# Reshaping a nanobody against pyruvate kinase

The surface this nanobody covers on pyruvate kinase from Enterobacteriaceae has two main parts. One is a helix with charged residues at one end and a cluster of alanines toward the other. The other is a largely hydrophobic β-strand, with a short loop at either end.

The target sequence: LPVSALTDKDRSDLDAALNAGVDWIAVSFVQRPEDVAEVKKIARGRASVMAKIEKPQAVARLGEIMEIADALMV

The starting nanobody (VHH): QVQLQESGGGLVQAGESLRLSCAASGGESSSYWMGWFRQAPGKEREFVASISGSIKLAYAMDFVKGRFTISRDNSKNTLYLQMNSLKPEDTAVYYCAAGDPSDPNGYTDYFQYWGQGTQVTVSS

Co-folded model of the target and the binder:
Amino acid sequence: LPVSALTDKDRSDLDAALNAGVDWIAVSFVQRPEDVAEVKKIARGRASVMAKIEKPQAVARLGEIMEIADALMV
Amino acid sequence: QVQLQESGGGLVQAGESLRLSCAASGGESSSYWMGWFRQAPGKEREFVASISGSIKLAYAMDFVKGRFTISRDNSKNTLYLQMNSLKPEDTAVYYCAAGDPSDPNGYTDYFQYWGQGTQVTVSS
């Protein structure tokens, strides 16, 4: 799995945060659009999703990431 | 048993920046959520932002609107809150908190461990 992939613990943490009613989720170490898409799918509109662009792989696919993410952080 | 100590609070003018730190000790905190709460005079304590132990996921409320950035350095067991473009309404005591979200039995809320708080005052 890529470094940016969600682990089972990441998914558990994400579910708990969504149940607590957070407004924003920021995803670090994004490499691929799929990294953001998985978080958006789990969130189902309960929170907005920000992608932190810090890996060269993400820069190469920035357009796709921008279409999925609700916001970016550089 | 995790112990948390905040630092970096103070008096600043509106528009300025401040960086809060929270040192964690006395336990294995690297797997826990860590986060920041604040409590203004006469108001209830409110969640500001949190970050997972893996640091892959961070969470925040709308009222900060990108002005605050949470981060952590697990090698130093330290949580940070970078606060930019501060406004008088950000005046509050800021609390560091930590918790184990994988322990459902006694903890329906995020956080079991709390610091003493650090005062942030933003003058107009």

Residues are numbered sequentially along each chain, not by an antibody scheme. Every structure and every effect on binding described here comes from computation, not experiment. Each candidate is compared with the parent sequence, the best design up to that point, and all changes are in the nanobody.

## Isoleucine 55 to glycine

Changing isoleucine 55 to glycine in CDR2 gives a candidate that is predicted to bind more tightly. The starting design has no reliable placement on the target, whereas this one docks with Gly55 grazing the target's Ser28 and Phe29. Such light contact explains little, but losing a branched side chain may let the loop turn more easily or approach more closely. This becomes the parent sequence.

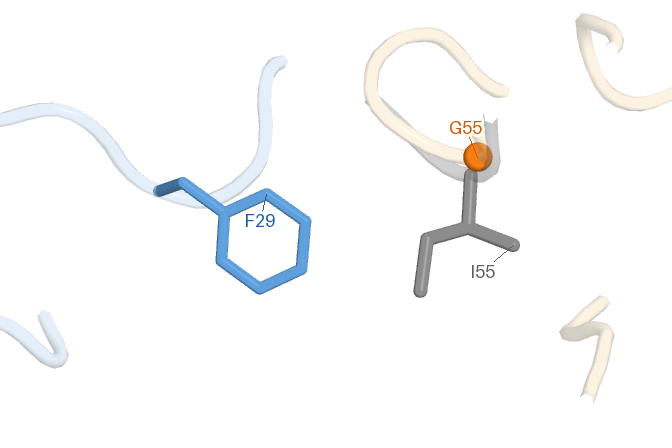
Isoleucine 55 to glycine near the target's Phe29, with the old side chain in gray, the new residue in orange and the target in blue. In every panel, a dashed line is a polar contact in that particular model; the discussion ignores those that don't recur across predictions.

## Serine 54 to asparagine and tyrosine 59 to alanine

With serine 54 changed to asparagine and tyrosine 59 to alanine, both in CDR2, the nanobody is predicted to bind much more tightly. Asn54 keeps the serine's faint contact with the target's Asp10 and adds another with Phe29. Tyr59 lies against the target's Leu14, Ala17, Val22 and Ile25, while Ala59 retains only Val22. The binder's Asp100 also ends up near the like-charged Asp13 of the target.

These contacts do not account for the gain. Perhaps the smaller residue at 59 lets CDR2 sit better, but the two effects cannot be separated. Both changes are kept.

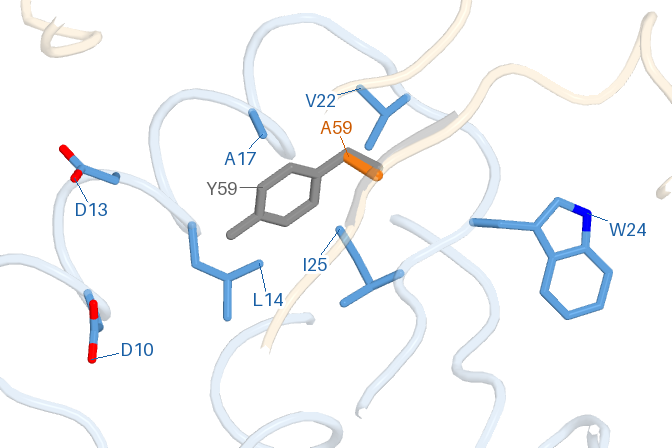
Tyrosine 59 to alanine among target residues including Leu14, Ala17, Val22 and Ile25.

## Leucine 57 to alanine

Trimming leucine 57 to alanine is predicted to make binding much weaker. In the parent sequence, this CDR2 leucine nestles against the target's Leu6, Leu14 and Val27, and without it the nanobody cannot be placed with confidence. A methyl group is probably too short to fill that hydrophobic pocket. Leu57 stays.

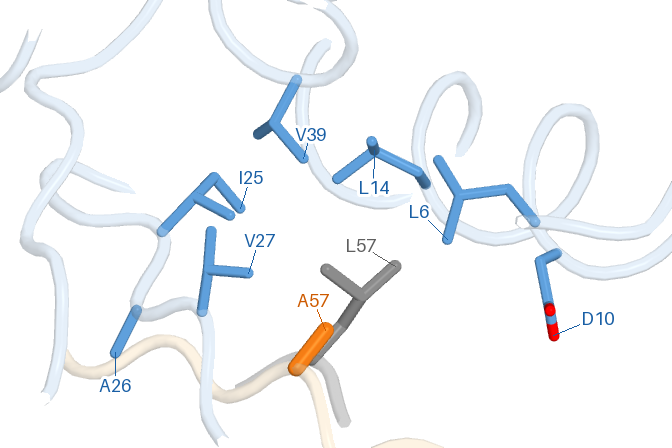
Leucine 57 to alanine, overlaid on the parent's pose near the target's Leu6, Leu14 and Val27.

## Alanine 58 to histidine

The candidate that changes alanine 58 to histidine is predicted to bind far more weakly. Ala58, also in CDR2, forms a main-chain hydrogen bond with Ala26 of the target strand, but the histidine version finds no dependable binding position. Any side chain here lies close to that bond, and a rigid ring may be hard to accommodate. The change is dropped.

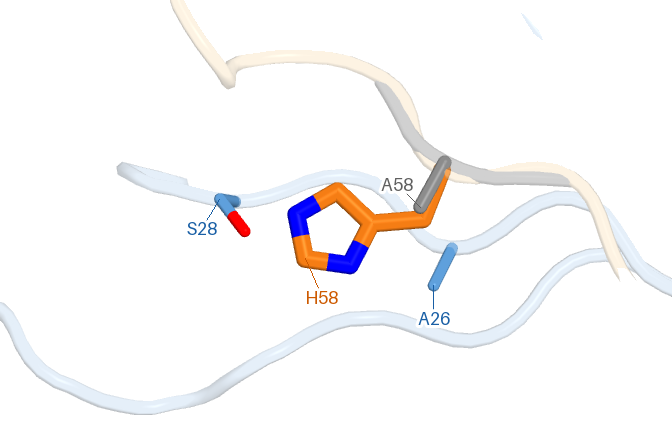
Alanine 58 to histidine beside the target's Ala26 and Ser28.

## Leucine 57 to serine and tyrosine 110 to lysine

Changing leucine 57 to serine and tyrosine 110 to lysine leads to much weaker predicted binding. The parent's Leu57 fills its hydrophobic pocket, while Tyr110 in CDR3 rests on the target's Ala16 and hydrogen bonds to its backbone. The candidate has no convincing docked structure. Given the alanine result, a small polar residue at 57 could be enough to explain this, so we learn little about Lys110. Neither change is kept.

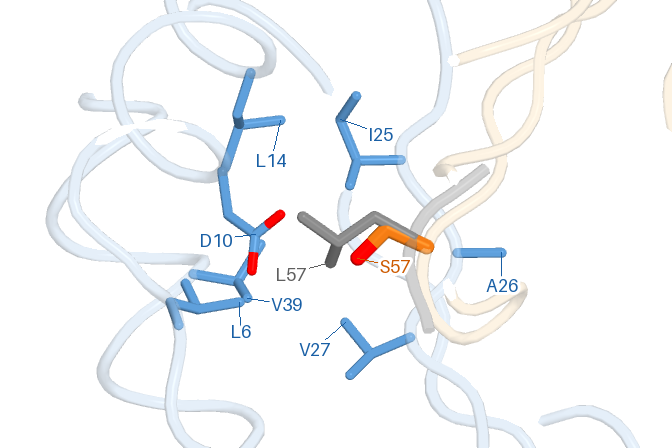
Leucine 57 to serine, superimposed on the parent's pose with the target's Leu6, Leu14 and Val27.

## Proline 101 to serine

When proline 101 in CDR3 is changed to serine, the nanobody is predicted to bind much more tightly. Pro101 presses against the target's Asp13, whereas Ser101 makes no lasting contact at all. The gains appear in its neighbors: Tyr110 now leans on Asp13 and hydrogen bonds to it, Tyr107 reaches the target's Ala16, and Asp100 escapes its unfavorable closeness to Asp13.

Proline restricts the backbone, so removing it plausibly lets the loop settle against the helix. This candidate is the new parent sequence.

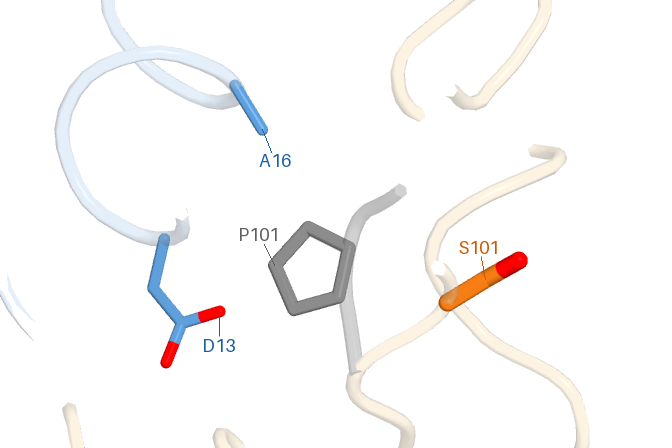
Proline 101 to serine near the target's Asp13 and Ala16.

## Serine 31 to glutamate and tyrosine 110 to asparagine

Predicted binding is much weaker after changing serine 31 to glutamate and tyrosine 110 to asparagine. Ser31 in CDR1 only brushes the target's Lys9, but Tyr110 engages both Asp13 and Ala16. Neither replacement holds a contact.

The rest of the interface shifts too. The binder's Asn54 and Leu57 pick up the target's Asp10, but Leu57 leaves Val27, Tyr107 leaves Ala17, and the salt bridge from Asp100 to Lys9 breaks. Losing the tyrosine is the likelier cause, though the pairing leaves that open. The parent sequence stands.

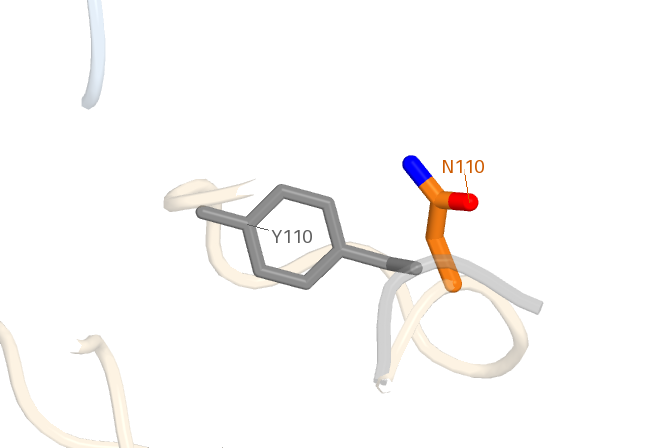
Tyrosine 110 to asparagine, with the old binder laid onto the new pose and no target residue near enough to draw.

## Serine 102 to arginine

Changing serine 102 to arginine in CDR3 leaves predicted binding about the same. The serine has no consistent partner, while the arginine hydrogen bonds to the target's Ser12, and the binder's Ser31 gains a backbone hydrogen bond with Lys9. Exposed hydrogen bonds often bring little because they replace bonds to water, which may be the case here. Ser102 remains.

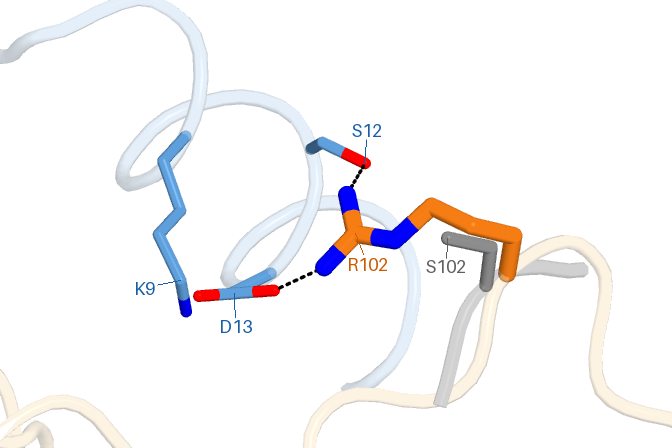
Serine 102 to arginine alongside the target's Lys9, Ser12 and Asp13.

## Alanine 58 to glutamate and serine 102 to arginine

A candidate changing alanine 58 to glutamate and serine 102 to arginine is predicted to bind much more weakly. Glu58 preserves the main-chain bond to the target's Ala26, adds packing against that residue and forms a salt bridge with Lys52. Arg102 now only skims the target's Lys9 and Ser12.

These contacts look reasonable and do not explain the loss. Arg102 is neutral alone, so the cost may come from Glu58 in this setting or from the combination. The pair is discarded.

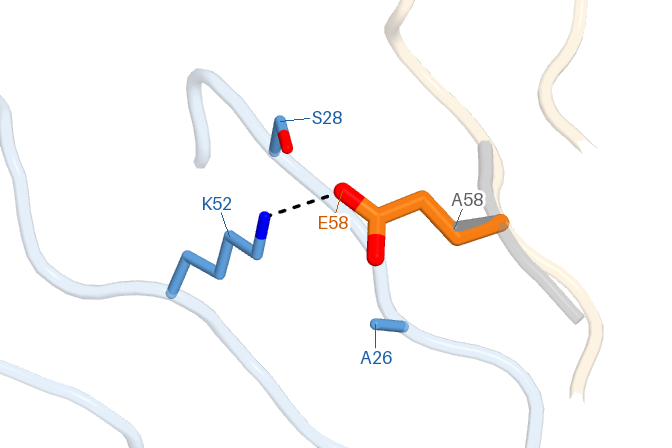
Alanine 58 to glutamate with the target's Ala26, Ser28 and Lys52.

## Alanine 58 to arginine and tyrosine 110 to serine

Alanine 58 to arginine, together with tyrosine 110 to serine, is predicted to weaken binding sharply. Arg58 keeps the backbone link to the target's Ala26 and adds a hydrogen bond to Ser28. Ser110 gives up the tyrosine's hold on Asp13 and hardly reaches Ala16. The missing ring could be responsible, as could a positive charge near the target's Lys52. Neither change goes forward.

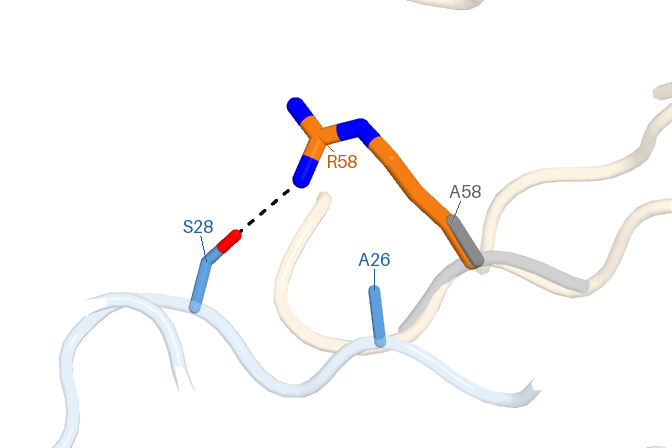
Alanine 58 to arginine next to the target's Ala26 and Ser28.

## Glycine 55 to serine and leucine 57 to arginine

With glycine 55 changed to serine and leucine 57 to arginine, the nanobody is predicted to bind far more weakly. The parent's Gly55 lightly meets the target's Ser28 and Phe29, and Leu57 sits against Leu14 and Val27, but the candidate settles into no trustworthy pose. A charged group is a poor match for the leucine's greasy pocket, and Ser55 may add a cost of its own. The parent sequence is unchanged.

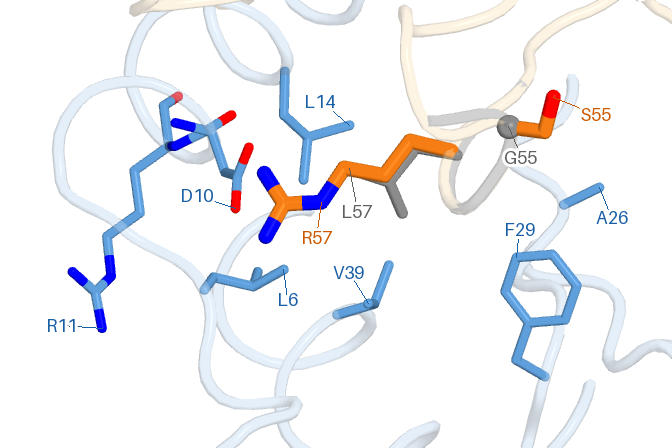
Leucine 57 to arginine and glycine 55 to serine, overlaid on the parent's pose near the target's Leu6, Leu14 and Phe29.

## Lysine 56 to aspartate and tyrosine 110 to arginine

The pairing of lysine 56 to aspartate with tyrosine 110 to arginine is predicted to bind more weakly. In CDR2, Asp56 retains the lysine's main-chain hydrogen bond with the target's Ser28 but loses its packing against Phe29. Arg110 stays on Ala16, trades the tyrosine's contacts with Asp13 for a salt bridge, and hydrogen bonds to Ser12. Meanwhile, the binder's Leu57 slips off Leu14.

The new polar contacts apparently do not repay the lost packing, although neither change can be blamed alone. Both are set aside.

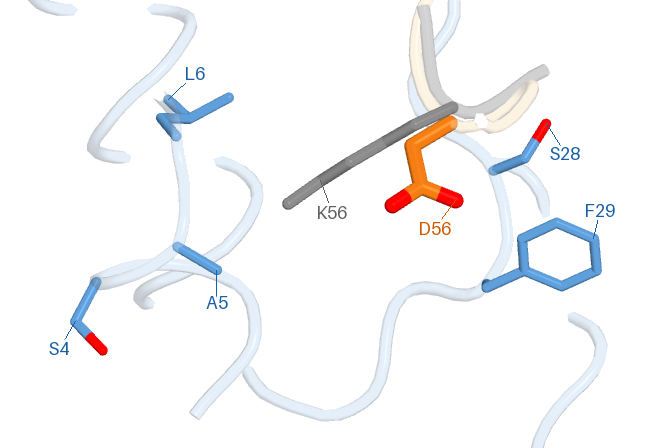
Lysine 56 to aspartate near the target's Leu6, Ser28 and Phe29.

## Lysine 56 to serine and alanine 58 to glutamate

Changing lysine 56 to serine and alanine 58 to glutamate yields tighter predicted binding. Ser56 keeps both the backbone bond to the target's Ser28 and the contact with Phe29. Glu58 keeps the alanine's bond to Ala26, packs against that residue and again forms a salt bridge with Lys52.

Glu58 makes the same contacts in the much weaker candidate with Lys56 and Arg102, so the salt bridge is no guarantee of improvement. Ser56 may supply the gain itself, or removing the nearby lysine may free the glutamate to pair more usefully with the target. Both changes enter the parent sequence.

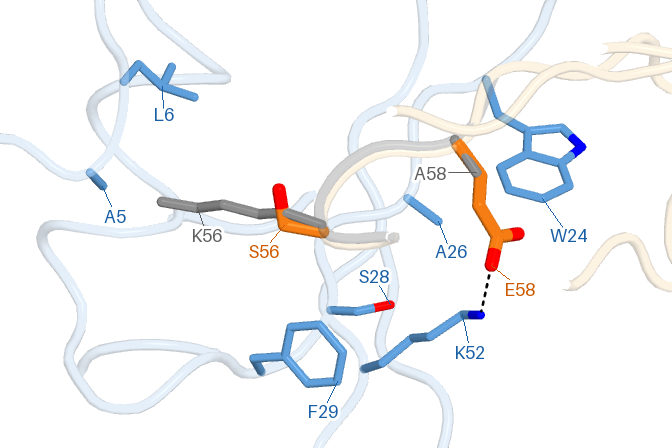
Lysine 56 to serine and alanine 58 to glutamate with the target's Ala26, Ser28, Phe29 and Lys52.

## Tyrosine 107 to lysine

Changing tyrosine 107 to lysine in CDR3 is predicted to make the nanobody bind much more weakly. The tyrosine covers Ala16, Ala17 and Ala20 on the target helix, while the lysine makes no stable contact. New contacts from the binder's Met61 to Asp23, and from Ser101 to Ser12 and Asp13, do not compensate. The alanines form a low, nonpolar patch that probably suits a ring better than a flexible, charged chain. Tyr107 is retained.

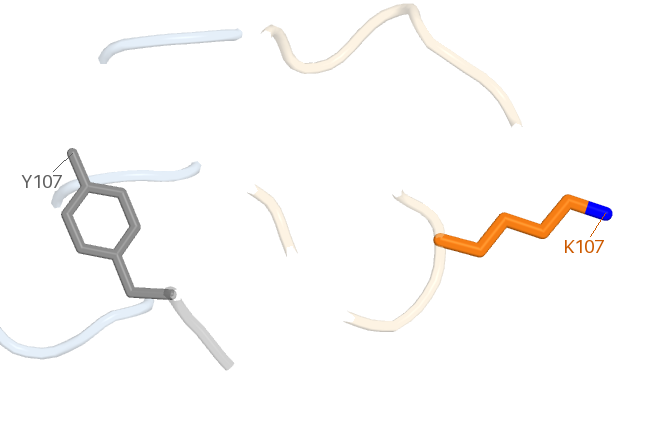
Tyrosine 107 to lysine, with the old binder superimposed on the new pose and no target residue within drawing range.

## Tyrosine 107 to tryptophan

Predicted binding weakens when tyrosine 107 is changed to tryptophan. The new ring covers the same three target alanines, and the binder's Trp33 gains a hydrogen bond to Asp13, but Tyr110 loses its contact with Ala16. The larger ring seems to serve the patch better than lysine does while crowding its neighbor. The parent sequence keeps its tyrosine.

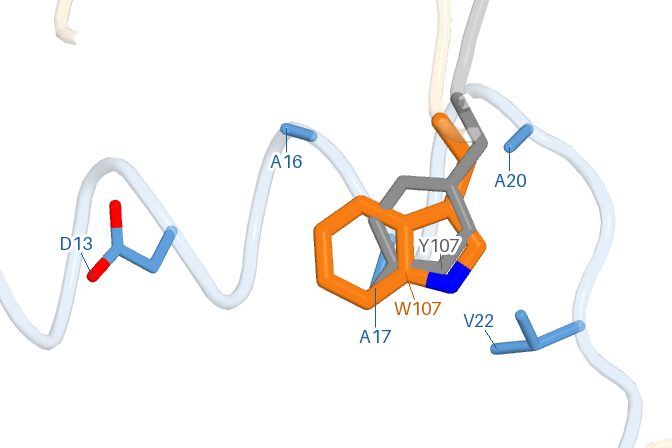
Tyrosine 107 to tryptophan over the target's Ala16, Ala17 and Ala20.

## Serine 31 to glycine and serine 56 to arginine

With serine 31 changed to glycine and serine 56 to arginine, the candidate is predicted to bind more weakly. Gly31 loses the serine's slight touch on the target's Lys9. Arg56 maintains the contacts with Ser28 and Phe29 and also reaches the target's Ser4. The contacts offer no clear explanation, though restoring a positive charge near the binder's Glu58 could play a part. Neither change is adopted.

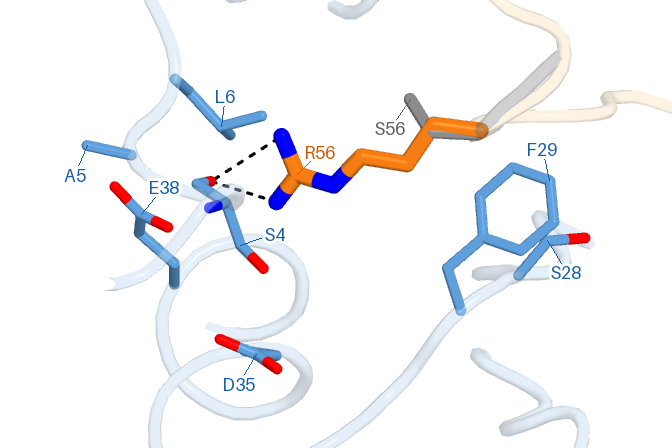
Serine 56 to arginine near the target's Ser4, Ser28 and Phe29.

## The best design

The best design comes from the candidate that introduces Ser56 and Glu58, and it also carries Asn54, Gly55, Ala59 and Ser101. It is predicted to bind much more tightly than the starting nanobody, with a confidently modelled interface.

Its sequence: QVQLQESGGGLVQAGESLRLSCAASGGESSSYWMGWFRQAPGKEREFVASISGNGSLEAAMDFVKGRFTISRDNSKNTLYLQMNSLKPEDTAVYYCAAGDSSDPNGYTDYFQYWGQGTQVTVSS

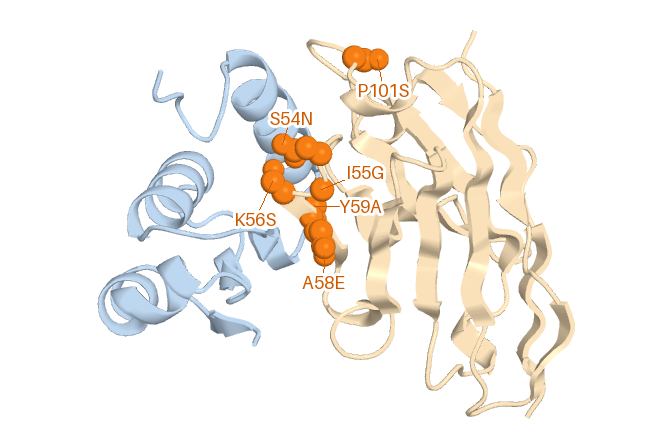
The whole final complex, with the target in pale blue, the binder in pale orange and the side chains that differ from the start as orange spheres.

## What this target wants

The predictions favor a binder that runs its backbone along the target strand. Ser56 hydrogen bonds to the target's Ser28, Glu58 to Ala26, and the framework residue Ala60 to Asp23 and Trp24. Other framework residues extend this surface, although no candidate varies them: Phe47 and Met61 meet the target's Val22, Lys65 lies on Trp24, and Asp62 contacts Asp23 despite their like charges.

Within CDR2, position 57 favors the hydrophobic bulk of leucine, and every candidate with a smaller or charged residue there loses its pose. Glycine suits 55, and the best design has small residues at 56 and 59. Glutamate at 58 reaches the target's Lys52 but is favored only in the candidate that also has Ser56.

On the helix, the predictions favor tyrosine at 107 over the alanine patch and tyrosine at 110 against Asp13 and Ala16, though 110 is only changed alongside other positions. Trp33 also rests on the target's Asp13, Asp100 pairs with Lys9, and serine does better than proline at 101. The predictions argue against histidine at 58, lysine or tryptophan at 107, and giving up nonpolar packing for an extra hydrogen bond or salt bridge.